Side-chain replacements in an antibody Fv directed at a streptococcal EIIA protein

The target was the Streptococcus phosphoenolpyruvate-dependent sugar phosphotransferase system protein EIIA 2: MKNKLFKVYANKEFQNQTEVYDFLAKKISLDKAEQEVIIQRFVNREQIGSIQISEKVIMPHVVASGYGNHIFLIRPKIPISNWSTQIGDVSIIIVIIFEENVSSEIKSRLNNLIKNLMNPEFITLLKKESQNNLINKLNEL

The starting Fv, numbered sequentially along each chain, was: VH: QVQLKQSDAELVKPGASVKISCKASGYTSRRYAMHWVKQKPEQGLDWIGYIRLYTGETKYNEKFKDKVTLTADKSSSTASMHLNSLTSEDSAVYFCKRSRGAYEYWGQGTTLTVSS VL: DILMTQSHKFMSTSVGDRVSITCKASQDIKEDVAWYQQKPGRSPKVLIYSADEPSTGVPDRFTGSGSGTDFTLTISNVQSEDLTDYFCQQSEDVPLTFGVGTKLELK

All structures and outcomes were computed from predicted complexes, and none was measured in an assay.

Heavy-chain R30→P + S99→A + R100→K with light-chain S55→A ranked level with the starting Fv, which remained the working design. Heavy-chain A99 lay against target L30 and D31 as serine had. Heavy-chain K100 lost arginine's hydrogen bond to the target G66 backbone, a loss that new packing elsewhere on target S29, L30 and V37 may have offset.

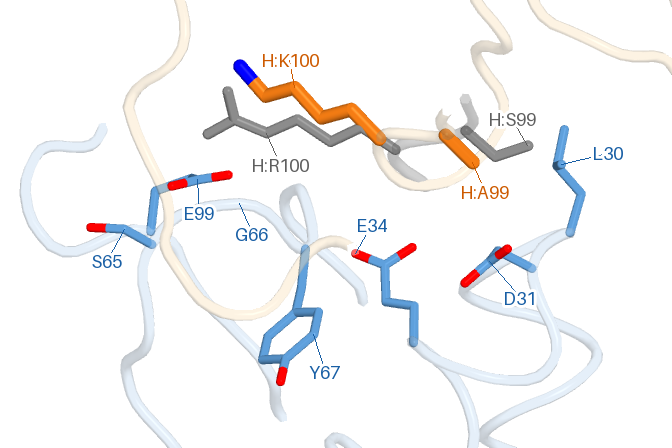
Heavy-chain S99→A + R100→K near target L30, D31, E34 and G66, with old side chains gray, new ones orange and target residues blue. Each close-up shows one of several predicted models, with close polar atoms joined by dashes; the description keeps to bonds found in a majority of the models.

Heavy-chain R52→H with light-chain S55→E was strongly disfavored by the calculation. In CDR-H2, R52 had formed a salt bridge with target E36 and a hydrogen bond to the target A33 backbone, whereas light-chain S55 had no stable contact. The shorter, mostly neutral histidine was a plausible cause, but no reliable complex emerged to confirm it.

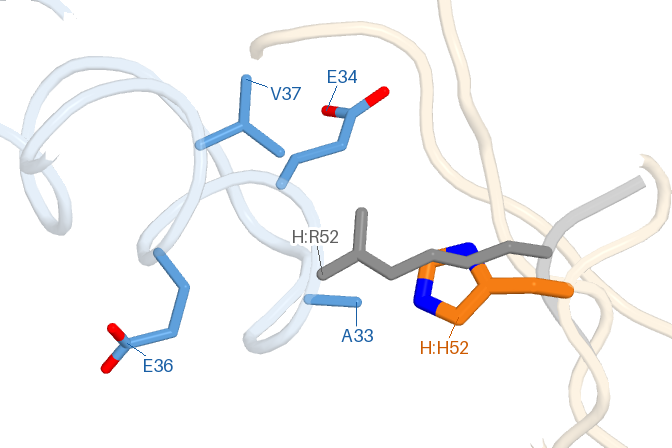
Heavy-chain R52→H near target A33, E34, E36 and V37.

Heavy-chain Y50→R + S99→T was expected to reduce affinity. Threonine preserved the packing on target L30 and D31, but arginine did not replace the tyrosine's contact with target A33. Removing an aromatic surface from that small nonpolar residue probably contributed.

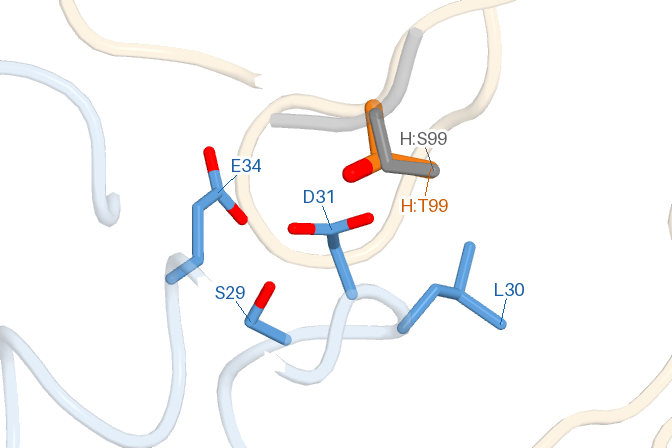
Heavy-chain S99→T near target S29, L30, D31 and E34.

Heavy-chain R52→Q + Y103→T with light-chain Y49→L + S55→P left the ranking essentially unchanged and was not kept. Heavy-chain Q52 gave up the salt bridge to target E36. Light-chain L49 still covered target L30 but lacked tyrosine's hydrogen bond to the target K27 backbone. Both polar contacts were thus dispensable in this combination, perhaps because heavy-chain E104 and light-chain D52 gained contacts.

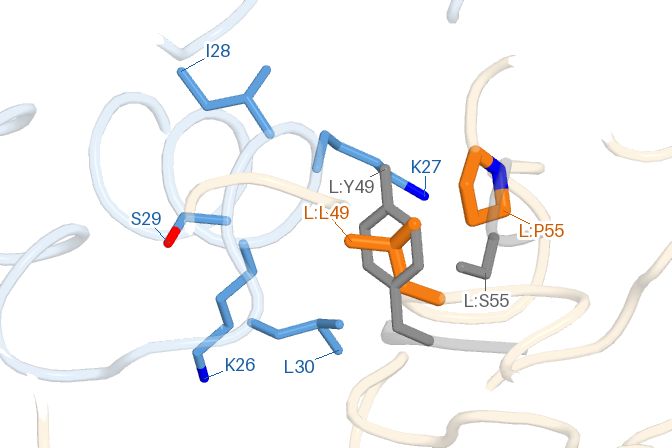
Light-chain Y49→L + S55→P with target K26 through L30.

Heavy-chain A33→L with light-chain D52→E was predicted to bind more tightly and became the working design. In CDR-H1, alanine had only grazed the target; leucine packed against target A33 and made a backbone hydrogen bond with target D31. Light-chain E52 retained the salt bridge to target K27, which also gained bonds from light-chain E31 and S50. Better filling near target A33 and fuller pairing of the lysine could each have helped.

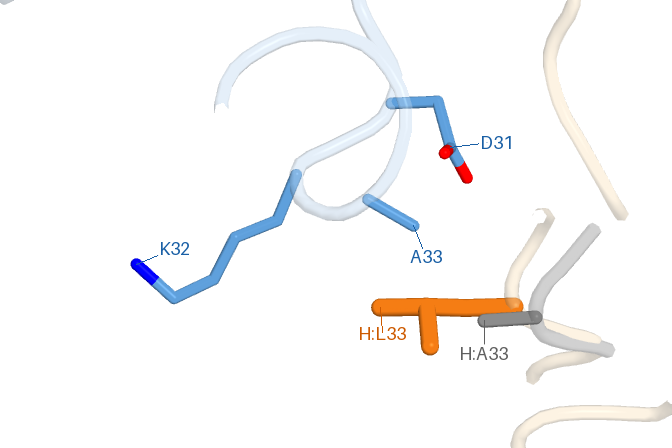
Heavy-chain A33→L near target D31, K32 and A33, with the old binder superposed on the new pose.

Heavy-chain A102→L with light-chain D32→Y ranked lower than the working design. The leucine added CDR-H3 packing on target I28, S29 and L30. The tyrosine still touched target K26 but could not supply aspartate's salt bridge, and salt bridges to target E36 and K27 disappeared elsewhere. The added packing apparently did not repay these losses.

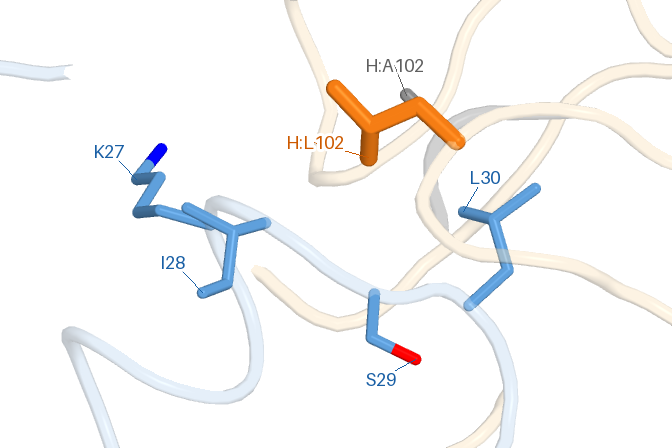
Heavy-chain A102→L near target K27 through L30.

Heavy-chain L33→K + R52→F + R100→S + G101→D was expected to reduce affinity sharply, and the model could not place it with confidence. G101 had hydrogen-bonded through its backbone to target L30 and E34. An aspartate there might have crowded the loop and repelled target D31 and E34, although the leucine and arginine beside target A33 and E36 were removed too.

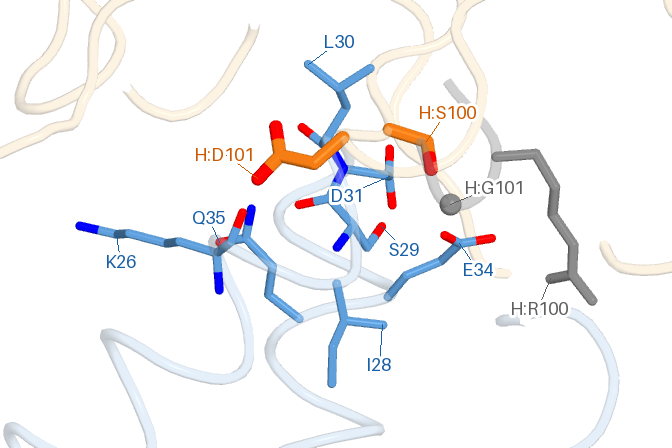
Heavy-chain G101→D + R100→S near target L30, D31 and E34, with the variant superposed on the earlier design's pose.

The calculation heavily disfavored heavy-chain R98→P + R100→W with light-chain S50→T + P54→G, giving no dependable binding mode. Light-chain S50 had fitted closely against target K27, hydrogen-bonding through both backbone and side chain. Branching there could have interfered, as could proline and tryptophan in CDR-H3, but the causes could not be separated.

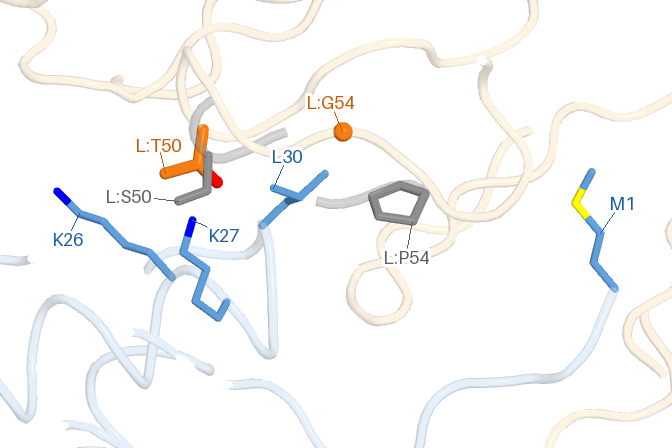
Light-chain S50→T + P54→G with target K26, K27 and L30.

Heavy-chain R52→W with light-chain D32→Q ranked far lower. The replacements removed the charges paired with target E36 and K26, and the complex became uncertain. Since glutamine had been tolerated at heavy-chain 52, ring bulk there or loss of the light-chain acid seemed likelier causes than loss of arginine's charge alone.

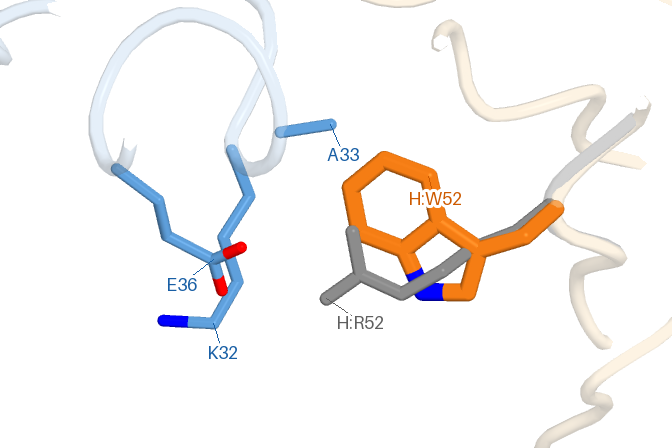
Heavy-chain R52→W near target K32, A33 and E36, with the variant superposed on the earlier design's pose.

Heavy-chain L33→F with light-chain Y49→L was predicted to bind much more weakly, and its position on the target was unresolved. Light-chain L49 had appeared in a neutral variant, which cast suspicion on phenylalanine as too large for the space beside target D31 and A33. However, light-chain Y49 had since gained packing on target K27, so replacing it may have become costlier.

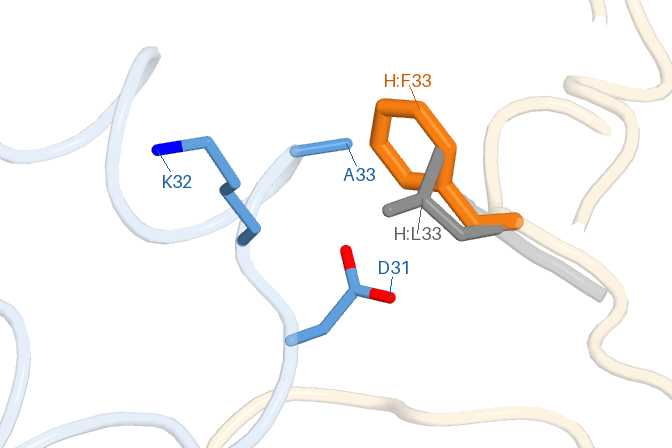
Heavy-chain L33→F near target D31, K32 and A33, with the variant superposed on the earlier design's pose.

A large drop in predicted affinity followed heavy-chain Y32→F with light-chain E31→H + D32→N + S50→E. No credible complex was obtained. Light-chain E31 and D32 had paired with target K12, K26 and K27, and neither replacement carried a negative charge. Glutamate at light-chain 50 supplied one, but may have been too long for serine's place against target K27.

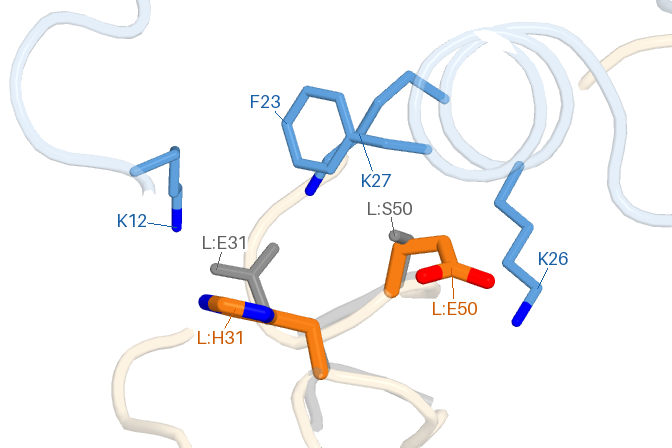
Light-chain S50→E + E31→H near target K12, K26 and K27, with the variant superposed on the earlier design's pose.

Light-chain E53→V + P54→Q was expected to enhance affinity and was adopted as the working design. In CDR-L2, E53 had formed salt bridges with target K7 and K27 and a hydrogen bond with target Y9. Valine retained only the packing on K27, but neighboring light-chain E52 took over the bonds to K7 and Y9. One acid apparently sufficed where two had stood together. Light-chain Q54 made no lasting contact, though it may have altered the loop.

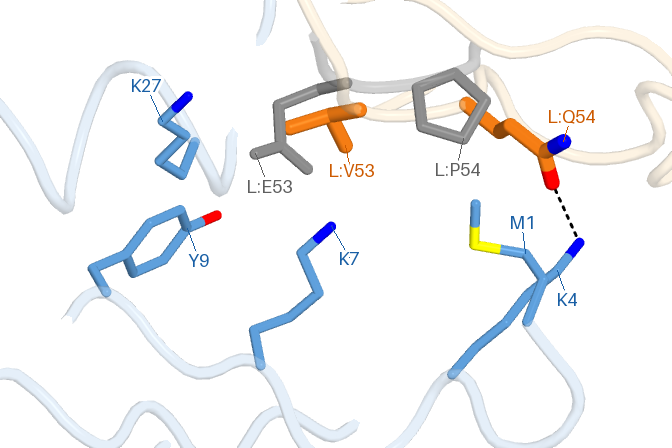
Light-chain E53→V + P54→Q near target K7, Y9 and K27.

Heavy-chain A102→M with light-chain Y49→E ranked much lower. Methionine spread across target K27 through L30. Glutamate still touched target L30 but lost tyrosine's packing and backbone hydrogen bond at target K27, and other light-chain bonds to target K7 and K27 lapsed. Again, a larger residue at heavy-chain 102 had added contact without a net benefit.

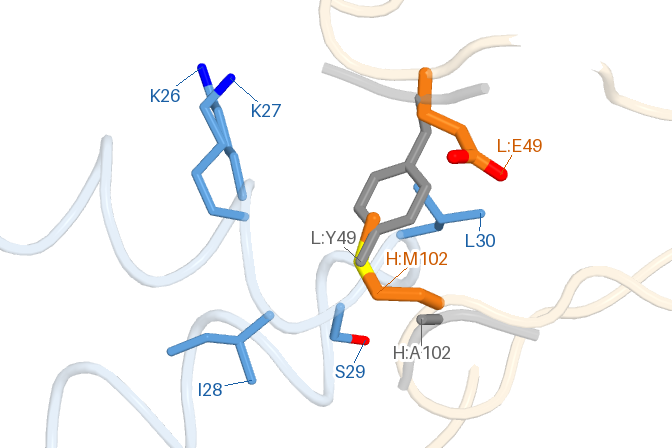
Heavy-chain A102→M and light-chain Y49→E near target K26 through L30.

Heavy-chain R31→N + L53→F + Y103→K with light-chain S91→T was favored by the calculation and became the working design. Heavy-chain N31 packed on target A33, whereas arginine had rested on target V37. The other replaced residues made little or no contact, and light-chain K30 came close to the like-charged target K26. The contacts did not clearly explain the gain.

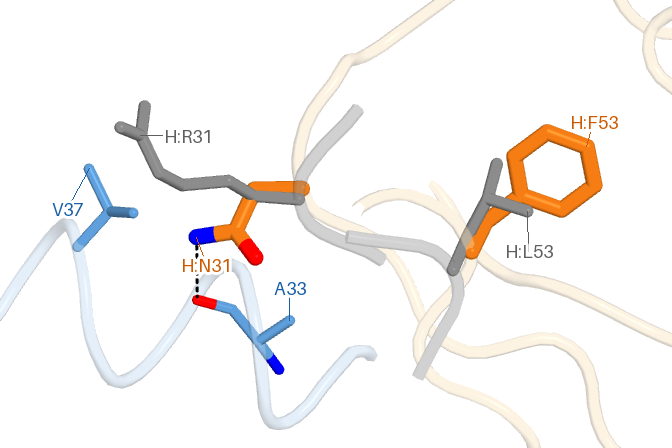
Heavy-chain R31→N + L53→F with target A33 and V37.

Heavy-chain N31→K with light-chain Y49→S was predicted to bind far more weakly. Lysine shifted the contact from target A33 back to V37. Serine still touched target L30 but no longer engaged target K27, and light-chain E52 lost its salt bridge to target K7. Because arginine at heavy-chain 31 had served in earlier working designs, the missing tyrosine was the likelier cause.

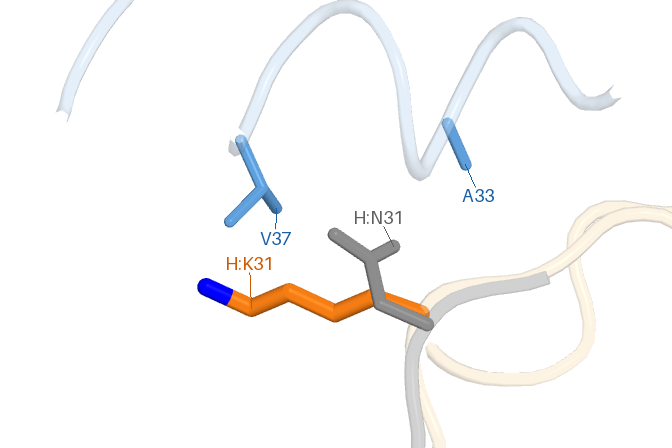
Heavy-chain N31→K near target A33 and V37.

Heavy-chain N31→Y with light-chain Y49→K was also strongly disfavored. Heavy-chain Y31 moved to target V37. Light-chain K49 touched target L30 and hydrogen-bonded to the backbone of target I28 instead of K27, while heavy-chain G101 lost its backbone bond to L30. A positive charge beside the target's lysines may have compounded the loss of the ring.

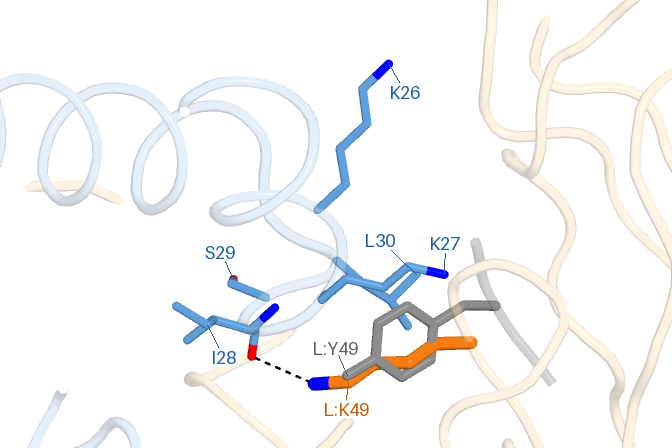
Light-chain Y49→K near target K26 through L30.

The best design carried heavy-chain R31→N + A33→L + L53→F + Y103→K and light-chain D52→E + E53→V + P54→Q + S91→T. It ranked far higher than the starting Fv, with a confidently predicted interface, and had this sequence: VH: QVQLKQSDAELVKPGASVKISCKASGYTSRNYLMHWVKQKPEQGLDWIGYIRFYTGETKYNEKFKDKVTLTADKSSSTASMHLNSLTSEDSAVYFCKRSRGAKEYWGQGTTLTVSS VL: DILMTQSHKFMSTSVGDRVSITCKASQDIKEDVAWYQQKPGRSPKVLIYSAEVQSTGVPDRFTGSGSGTDFTLTISNVQSEDLTDYFCQQTEDVPLTFGVGTKLELK

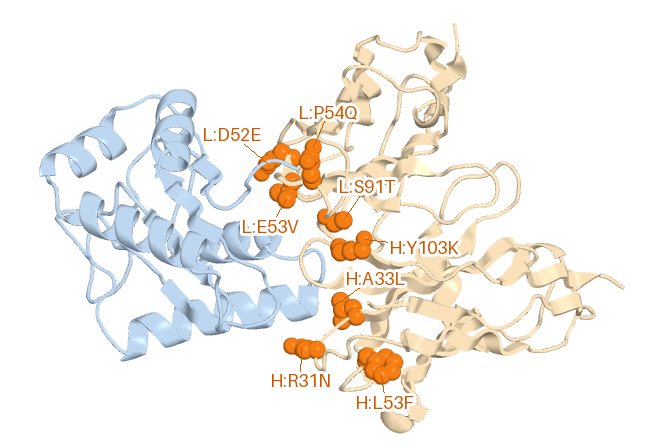
The final complex, with the target pale blue, the binder pale orange and side chains differing from the start as orange spheres.

Taken together, the predictions favored an acidic light-chain surface opposite the target's lysines: E31 for target K12 and K27, D32 for target K26, and E52 for target K7, K27 and Y9. More acid was not always preferred, since valine served at light-chain 53. Around target K27 and L30, they favored light-chain V46, the small hydroxyl side chain of S50, and Y49, which offered both a ring and a hydrogen bond.

On the heavy chain, the predictions favored close, moderately sized partners for target L30 through A33: N31, L33, a small residue at 99, and G101 with its backbone hydrogen bonds. Heavy-chain R52 and R100 paired with target E36 and E34, although glutamine and lysine, respectively, were tolerated. Disfavored variants had rings at heavy-chain 33 or 52, arginine at heavy-chain 50, larger residues at heavy-chain 101 or 102, no acid at light-chain 32, or a charged or small polar residue at light-chain 49. Every variant combined replacements, so these preferences for individual positions remained inferences.